Q: A phenylalanine on a short strand, flanked by loops and helices, marks this site on the Stage 0 sporulation protein A homolog from Eubacterium. The binder is a nanobody.

Target: MLTIGICDDQVEIIDDLVERLENWAAIQGIPLQVRTYTRGLDLLEDYQGIDLLFLDMKMPGGDGGPIAREIKREDPLLPIVFITAFTQYMRMALDIHAFGFLDKPIAQKAIDDMMSDFLHYQGAQGGEALPFKTKDGLRMIYPKDILYFERQHRAIYLVMSAERFWINIPTLSAVMDQMADHGFYQIHRSYIISLKHIVRIQRETVLLENGTSLPLAKGRAAEFRQVYMGQMEKGW

Starting nanobody: QVQLQESGGGLVQPGGSLRLSCAASGTIGRFNIMGWYRQAPGKERELVASIISSGLTDYAESVEGRFTISRDNVKNTLYLQMNSLKPEDTAMYYCRDHFYDSWGQGTQVTVSS

Here is the predicted structure of the unmutated complex.
């Protein structure tokens, strides 16, 4: 489910953008939910769970810049696309780190291209669900929900906060090939962890958010710490 | 994440021209803001030019009419064409992606009077 927010005081602009997004989503075969807002304050109360936000730069009762700045304070990586008819907002937007800008009127091709760029960004951030063959059939799982992979004898298990289940992947090397771009690192011959769910790195162990401690192999510890500290400095 | 690498700097006489390039590793979103900044010795880094997806551009007053920013989304590259160079344009020039807040390592431009 892809959740898109649209905030613009002009209902005609909202309706047009919804139609273009629905056309795009139908061609892609992607489930789409659109949340619409005509006031920035309503958006501020309800933006959690939005994957991509389209936001008008100028609205009666409050400009989009201050609204976006507030949202980015809480969620710095939320992609925000500004919609504007006015070039003077370009310098004001430099410090907001907007994902992009669209000029009104908004063409279908601009939406198609923007959404293509967004899907590429989302895939790089681990927001795209990946298929895993399990004993209960095919499961689509978001990398952000995975705590670690564990090898037990000849079997590989995927571990989330509330679940642990077998997956049909023969080796941890094959898991790393699939997960390399999603923030995973093999800390032990039997464990691949998510870098995003670490609470503490100790001399011989790594503590995860669910209270699990996993062994950190001595031969991997120096590189692992370097990789983890690099990710902490750049953000997630 | 995006890594940026500038090139095209060098030594040039006043009135000359240079073209700076910024190659990106990874995908530069065609819709984000890209910019060129410069820093002269002992001065703060300043915005020189910026460009967004629609081709909309903005320039510092000191370079308007002489510098042109452009981008090639196929080559994943940002450019700065610098004409009519002056000694005061001497600086380290940096490429910036405003969405990722990523900077290049810089390329030196020296205009000898």
């Amino acid at each position: 489910m892809l959740t898109i927010g649209i905030c613009d005081d002009q209902v005609e602009i909202i309706d047009d953008l919804v139609e273009r997004l629905e056309n795009w989503a139908a061609i892609q075969g992607i489930p789409l939910q659109v949340r619409t807002y005509t006031r920035g304050l309503d958006l501020l109360e309800d933006y959690q769970g939005i994957d991509l936000l389209f936001l008008d730069m100028k609205m009666p009762g409050g400009d989009g810049g201050p609204i976006a700045r507030e949202i980015k304070r809480e969620d710095p990586l939320l992609p925000i696309v500004f919609i504007t008819a006015f070039t003077q907002y370009m310098r004001m937007a430099l410090d907001i780190h907007a994902f992009g800008f669209l000029d009104k009127p908004i063409a279908q091709k601009a939406i198609d291209d923007m959404m293509s760029d967004f899907l590429h960004y989302q895939g790089a951030q681990g927001g795209e669900a990946l298929p895993f063959k399990t004993k209960d059939g095919l499961r689509m799982i978001y990398p952000k929900d995975i705590l670690y992979f564990e090898r037990q004898h000849r079997a590989i298990y995927l571990v989330m906060s509330a679940e642990r289940f077998w997956i049909n992947i023969p080796t941890l090397s094959a898991v790393m090939d699939q997960m390399a771009d999603h923030g995973f690192y093999q800390i032990h011959r039997s464990y691949i962890i998510s870098l995003k769910h670490i609470v503490r790195i100790q001399r011989e162990t790594v503590l995860l958010e669910n209270g699990t401690s996993l062994p950190l192999a001595k031969g991997r510890a120096a590189e692992f710490r370097q990789v983890y500290m690099g990710q902490m400095e750049k953000g997630w | 994440q995006v890594q940026l690498q500038e090139s095209g700097g060098g030594l040039v006489q006043p009135g000359g021209s240079l073209r700076l390039s910024c190659a990106a590793s990874g995908t530069i979103g065609r819709f984000n803001i890209m910019g060129w900044y410069r820093q002269a010795p002992g001065k703060e880094r300043e915005l020189v030019a910026s460009i967004i997806s629609s081709g909309l551009t903005d320039y510092a007053e000191s370079v308007e009419g002489r510098f042109t920013i452009s981008r090639d989304n196929v080559k994943n590259t940002l450019y700065l064409q610098m004409n009519s160079l002056k000694p005061e344009d001497t600086a380290m020039y940096y490429c910036r992606d405003h969405f990722y807040d990523s900077w290049g390592q810089g390329t030196q431009v020296t205009v000898s009077s």

How do they meet?

A: Every structure and outcome here is a computed prediction, untested by experiment. Numbering runs sequentially along each chain, not by an antibody scheme. That phenylalanine is target F101, whose backbone hydrogen-bonds to the backbone of binder F31 in CDR1. CDR1 also reaches the helix bearing target D113 and D117, CDR2 extends toward target R91, and CDR3 lies against the loop around target H97.

Q: What does H98D do in CDR3?

A: Binder H98 rests on target L94 and hydrogen-bonds to its backbone, while its own backbone bonds to target H97. The mutation is expected to help, and this design becomes the parent, the base for further mutations. D98 bonds to the backbone of target D95 and H97, and binder R96 gains a salt bridge to target D95. Aspartate probably suits the loop's backbone amides well enough to offset the nearby negative charge.

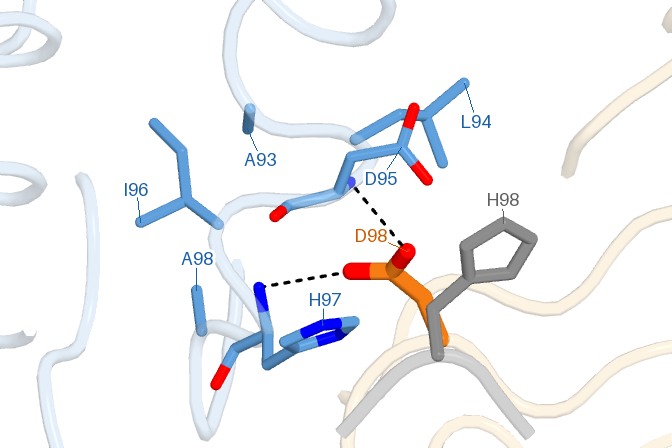
H98D beside target A93 to A98, with the old side chain gray, the new one orange and target residues blue. In every panel, a dashed line is a polar contact in that particular model; the discussion ignores those that don't recur across predictions.

Q: And L56I in CDR2?

A: Binder L56 lies against target T87. Predicted binding is essentially unchanged, so the parent stays. Isoleucine keeps that contact and adds target M90, which binder I33 and I52 also reach, without evident benefit.

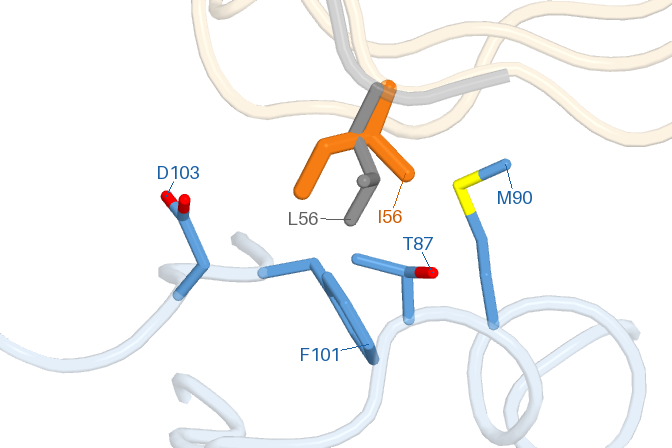
L56I with target T87, M90, F101 and D103.

Q: Binder D98 hydrogen-bonds to the target loop. What about D98W?

A: That is expected to be a far weaker binder, and no reliable complex emerges. Tryptophan likely crowds the loop and cannot reproduce the carboxylate's hydrogen bonds.

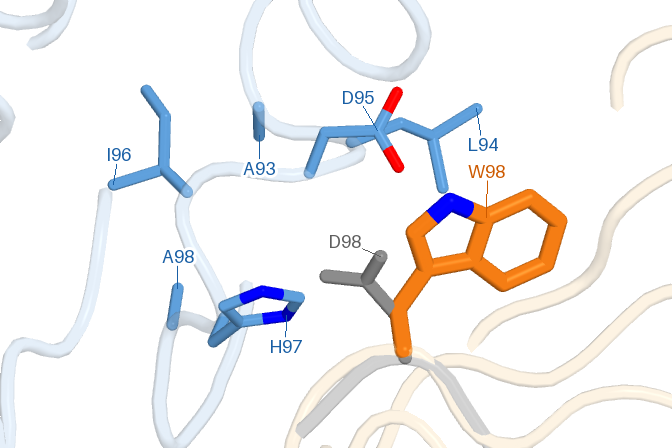
D98W laid onto the parent's pose, with target A93 to A98.

Q: How does a step combining S50A, L56W and D98N fare?

A: Binder S50 grazes target M90, L56 touches target T87, and D98 holds the loop. Predicted binding is reduced. W56 spreads over target F86, T87, M90 and F101, and N98 bonds to the backbone of target A93 and A98, but binder R96 loses its salt bridge. That loss may outweigh the added packing, though no mutation can be singled out.

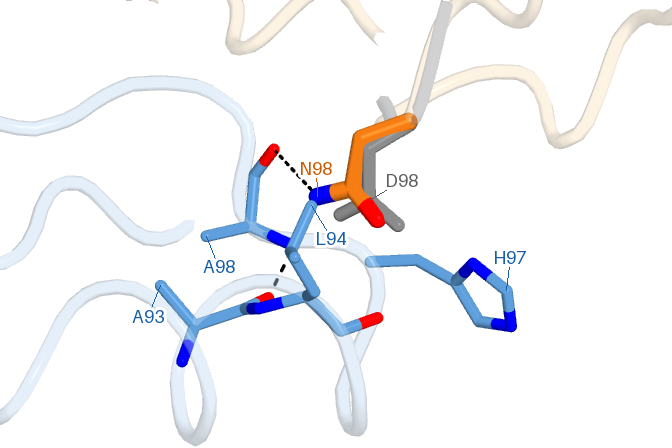
D98N with target A93, L94, H97 and A98, the parent laid onto the new pose.

Q: What about L56Y, F99V and D101N together?

A: Binder L56 meets target T87, binder F99 nestles against target A98, F99 and Y121, and binder D101 touches target H97. The set is expected to hurt. Its placement is uncertain, so lost aromatic packing at binder position 99 is only a possible cause.

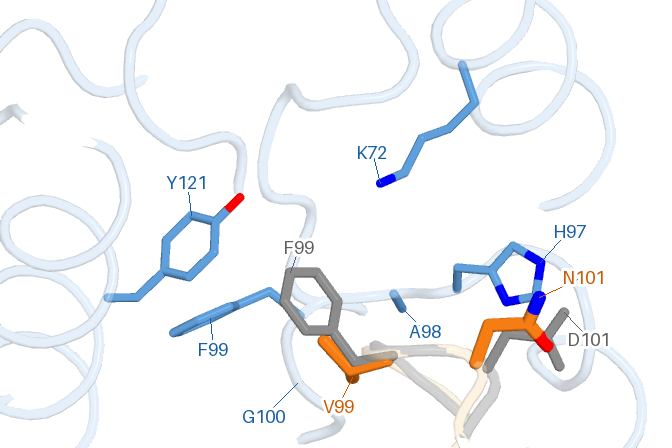
F99V and D101N laid onto the parent's pose, with target K72, H97 to G100 and Y121.

Q: Binder Y100 only brushes target Y121. What does Y100R do?

A: It is predicted to be neutral and is not kept. Arginine makes similarly faint contact, suggesting that this side chain contributes little here.

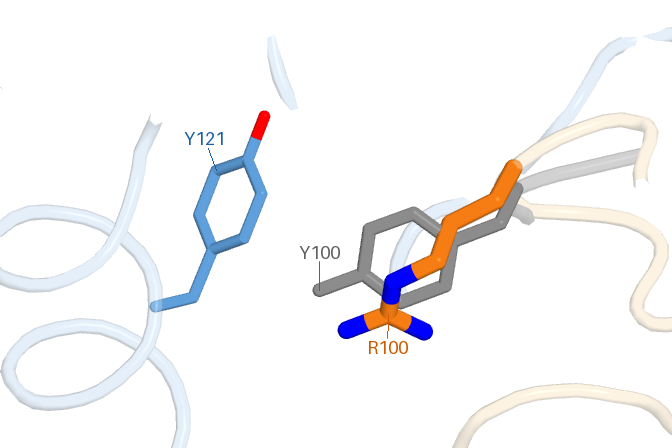
Y100R beside target Y121.

Q: And S54F with L56S and F99H?

A: Binder S54 skims target D103, L56 sits on target T87, and binder F99 occupies the patch by target Y121. Predicted binding is greatly reduced, with no dependable structure to inspect. Replacing binder F99 is again a suspect, but either CDR2 mutation could contribute.

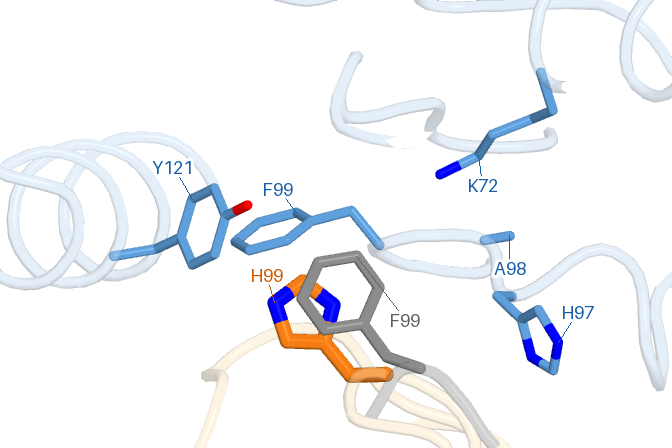
F99H laid onto the parent's pose, with target K72, H97, A98, F99 and Y121.

Q: What happens with R96Y in CDR3?

A: Binder R96 forms the salt bridge to target D95. The mutation is predicted to be deleterious, and its contacts are unresolved. The positive charge plausibly both attracts target D95 and eases its repulsion of binder D98.

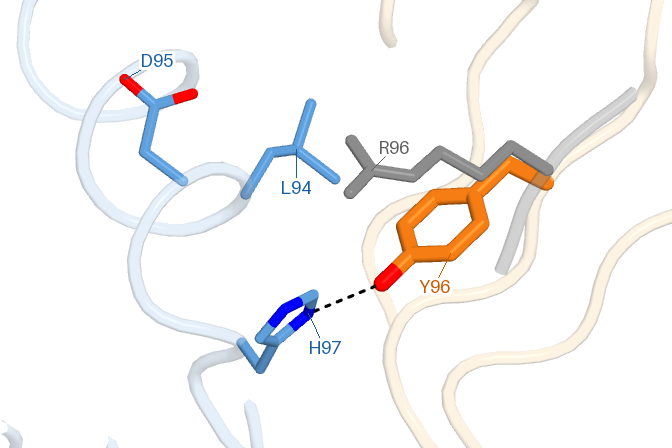
R96Y with target L94, D95 and H97.

Q: And D58Y in CDR2?

A: Binder D58 lies against target R91 in a salt bridge. This variant is expected to be a weaker binder. It has no trustworthy placement, so whether lost charge or the tyrosine itself is responsible remains open.

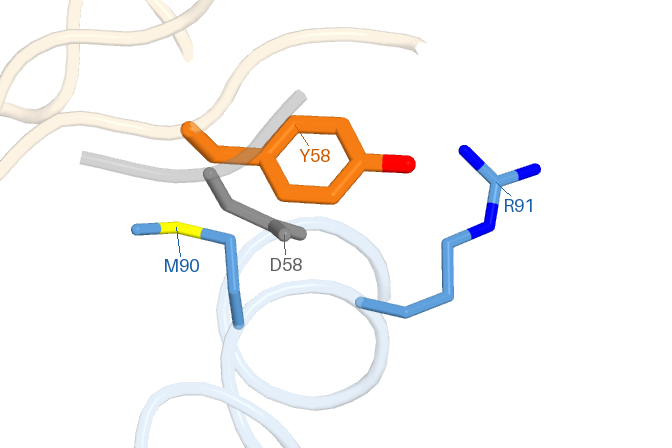
D58Y beside target M90 and R91.

Q: Binder S50 hardly reaches target M90. What does S50F do?

A: Predicted binding is improved, and S50F joins H98D in the parent. The ring covers target M90, R91 and L94, while binder I33 gains target A93, binder I52 gains target M90, and binder S53 bonds to the backbone of target F101. Phenylalanine seems to fill a largely hydrophobic space that serine leaves open.

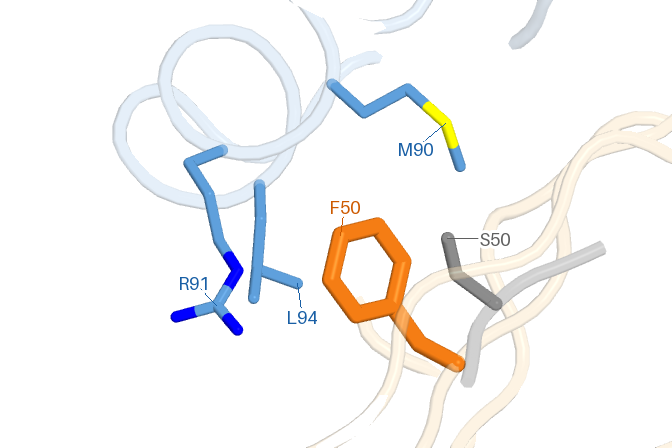
S50F with target M90, R91 and L94.

Q: How about R30Y, T57Y and Y100F?

A: Binder R30 forms salt bridges with target D113 and D117, T57 grazes target M90, and Y100 now leans on target Y121. The step is expected to hurt. Y30 lies against target F99, D117 and Y121, and binder F31 loses its packing on target D113, M114 and D117. Y57 remains peripheral, and F100 adds target L77. Losing the salt bridges is a likely cause, though it is not isolated.

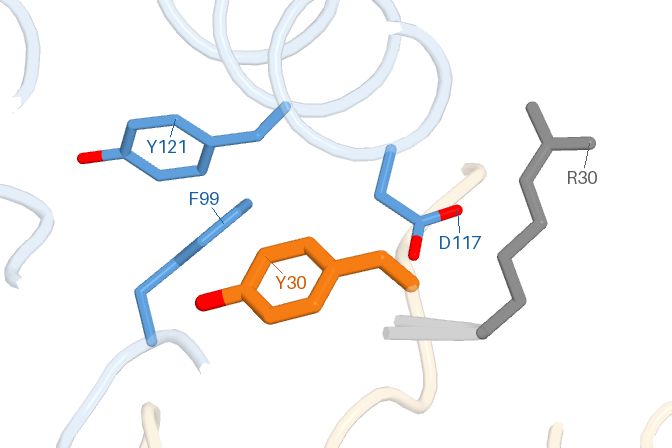
R30Y with target F99, D117 and Y121, the parent laid onto the new pose.

Q: What of N32Q, D98T and F99R?

A: Binder N32 brushes target A98 and F99, binder D98 engages target L94 and H97, and binder F99 rests on target F99 and Y121. The combination is predicted to be strongly deleterious and yields no reliable arrangement. It may disrupt both loop hydrogen bonding and aromatic packing.

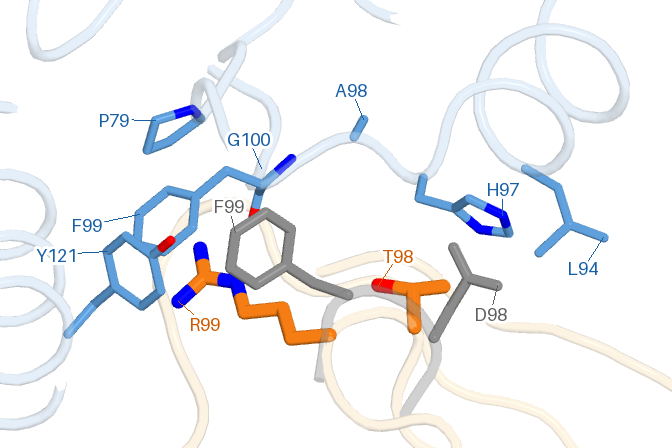
F99R and D98T laid onto the parent's pose, with target P79, L94, H97 to G100 and Y121.

Q: And G29L in CDR1?

A: Binder G29 makes no lasting contact with the target. Predicted binding is reduced. Leucine makes none either, so the contacts do not explain the result.

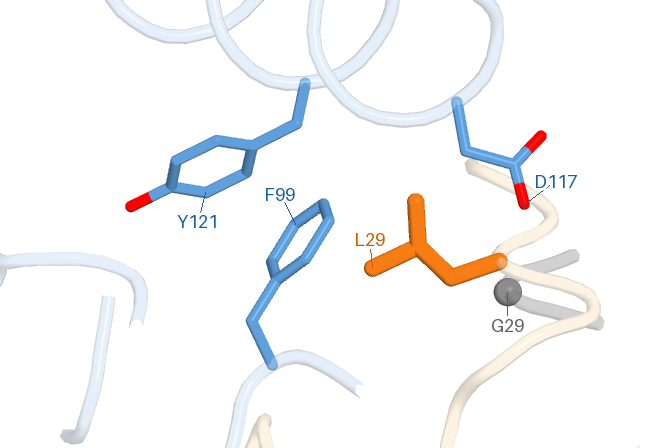
G29L with target F99, D117 and Y121.

Q: How do N32Q, I33M and D98A fare together?

A: Binder N32 lightly touches target A98 and F99, its CDR1 neighbour I33 sits against target A93, L94 and F101, and binder D98 hydrogen-bonds to target H97. The step is expected to hurt. Q32 gains a hydrogen bond to target D117, and M33 extends to target A98 and G100. However, binder A98 keeps only its contact with target L94, and binder F31 no longer rests on target D113 and M114. Those losses may outweigh the gains, but the mutations cannot be judged separately.

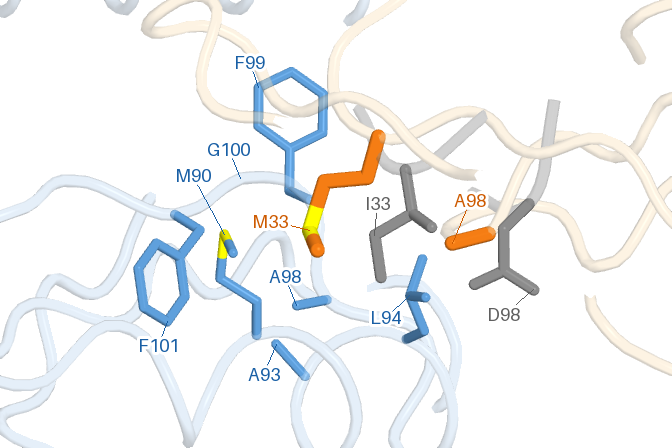
I33M and D98A with target M90, A93, L94 and A98 to F101.

Q: What about G29L, S53G and D58F together?

A: Binder G29 is unengaged, S53 bonds to the backbone of target F101, and D58 pairs with target R91. This is expected to be a stronger binder, and all three mutations enter the parent. L29 now touches target F99, G53 has no stable contact, and F58 lies against target R91, possibly in a cation-pi interaction, although D58Y suggests that a ring alone is not enough. Binder T27 also gains target Y121 and A124. No single mutation can take the credit. Since G29L alone is predicted to hurt, its effect may depend on its partners or be outweighed by them.

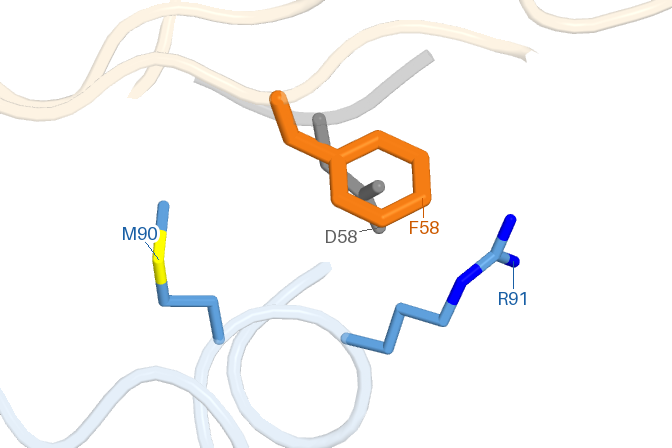
D58F beside target M90 and R91.

Q: And R30E, F58E and D101V?

A: Binder R30 bridges to target D113 and D117, F58 leans on target R91, and binder D101 touches target H97. The combination is predicted to be deleterious, so the parent stays. E58 restores a salt bridge to target R91 and V101 still meets target H97, but E30 keeps only a hydrogen bond from its backbone to target D117. Binder F31 also loses its backbone pairing with target F101. Reversing the charge beside an acidic helix is a plausible cause, though the other mutations may share in it.

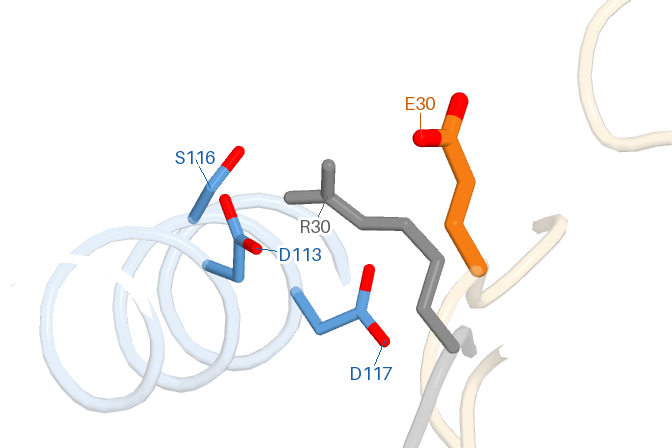
R30E with target D113, S116 and D117.

Q: Which design comes out best overall?

A: The one carrying G29L, S50F, S53G, D58F and H98D. It is expected to be a far stronger binder than the starting nanobody, and its interface is predicted with confidence.

Final nanobody: QVQLQESGGGLVQPGGSLRLSCAASGTILRFNIMGWYRQAPGKERELVAFIIGSGLTFYAESVEGRFTISRDNVKNTLYLQMNSLKPEDTAMYYCRDDFYDSWGQGTQVTVSS

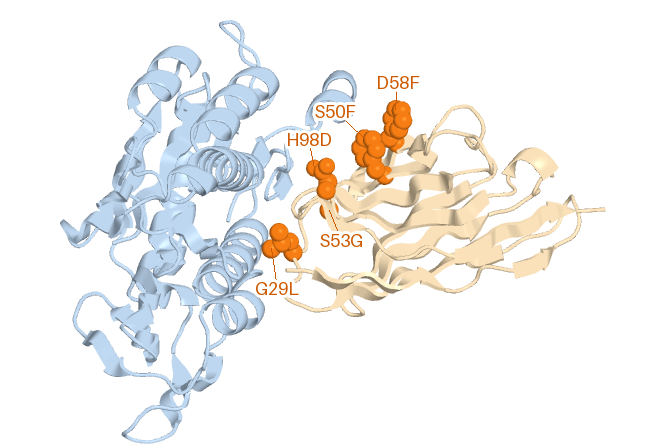
The whole final complex, with the target pale blue, the binder pale orange and the mutated side chains as orange spheres.

Q: What does this target want from a binder?

A: The predictions favor a hydrophobic centre with matched charges around it. Binder F31 pairs with the backbone of target F101, while binder I33, F50 and I52 cover target M90, A93, L94 and F101. The clearest gains come from phenylalanine at binder position 50 and aspartate at 98, which accepts hydrogen bonds from the target loop. Arginine is favored at binder position 96, facing target D95. Combined mutations also point, less directly, to arginine at binder position 30 for target D113 and D117, and phenylalanine at binder position 99 for target F99 and Y121. Binder L29, G53 and F58 are supported only as a set.

The predictions argue against bulk at binder position 98, removing either arginine, replacing binder F99, and adding contacts at the expense of those made by binder F31.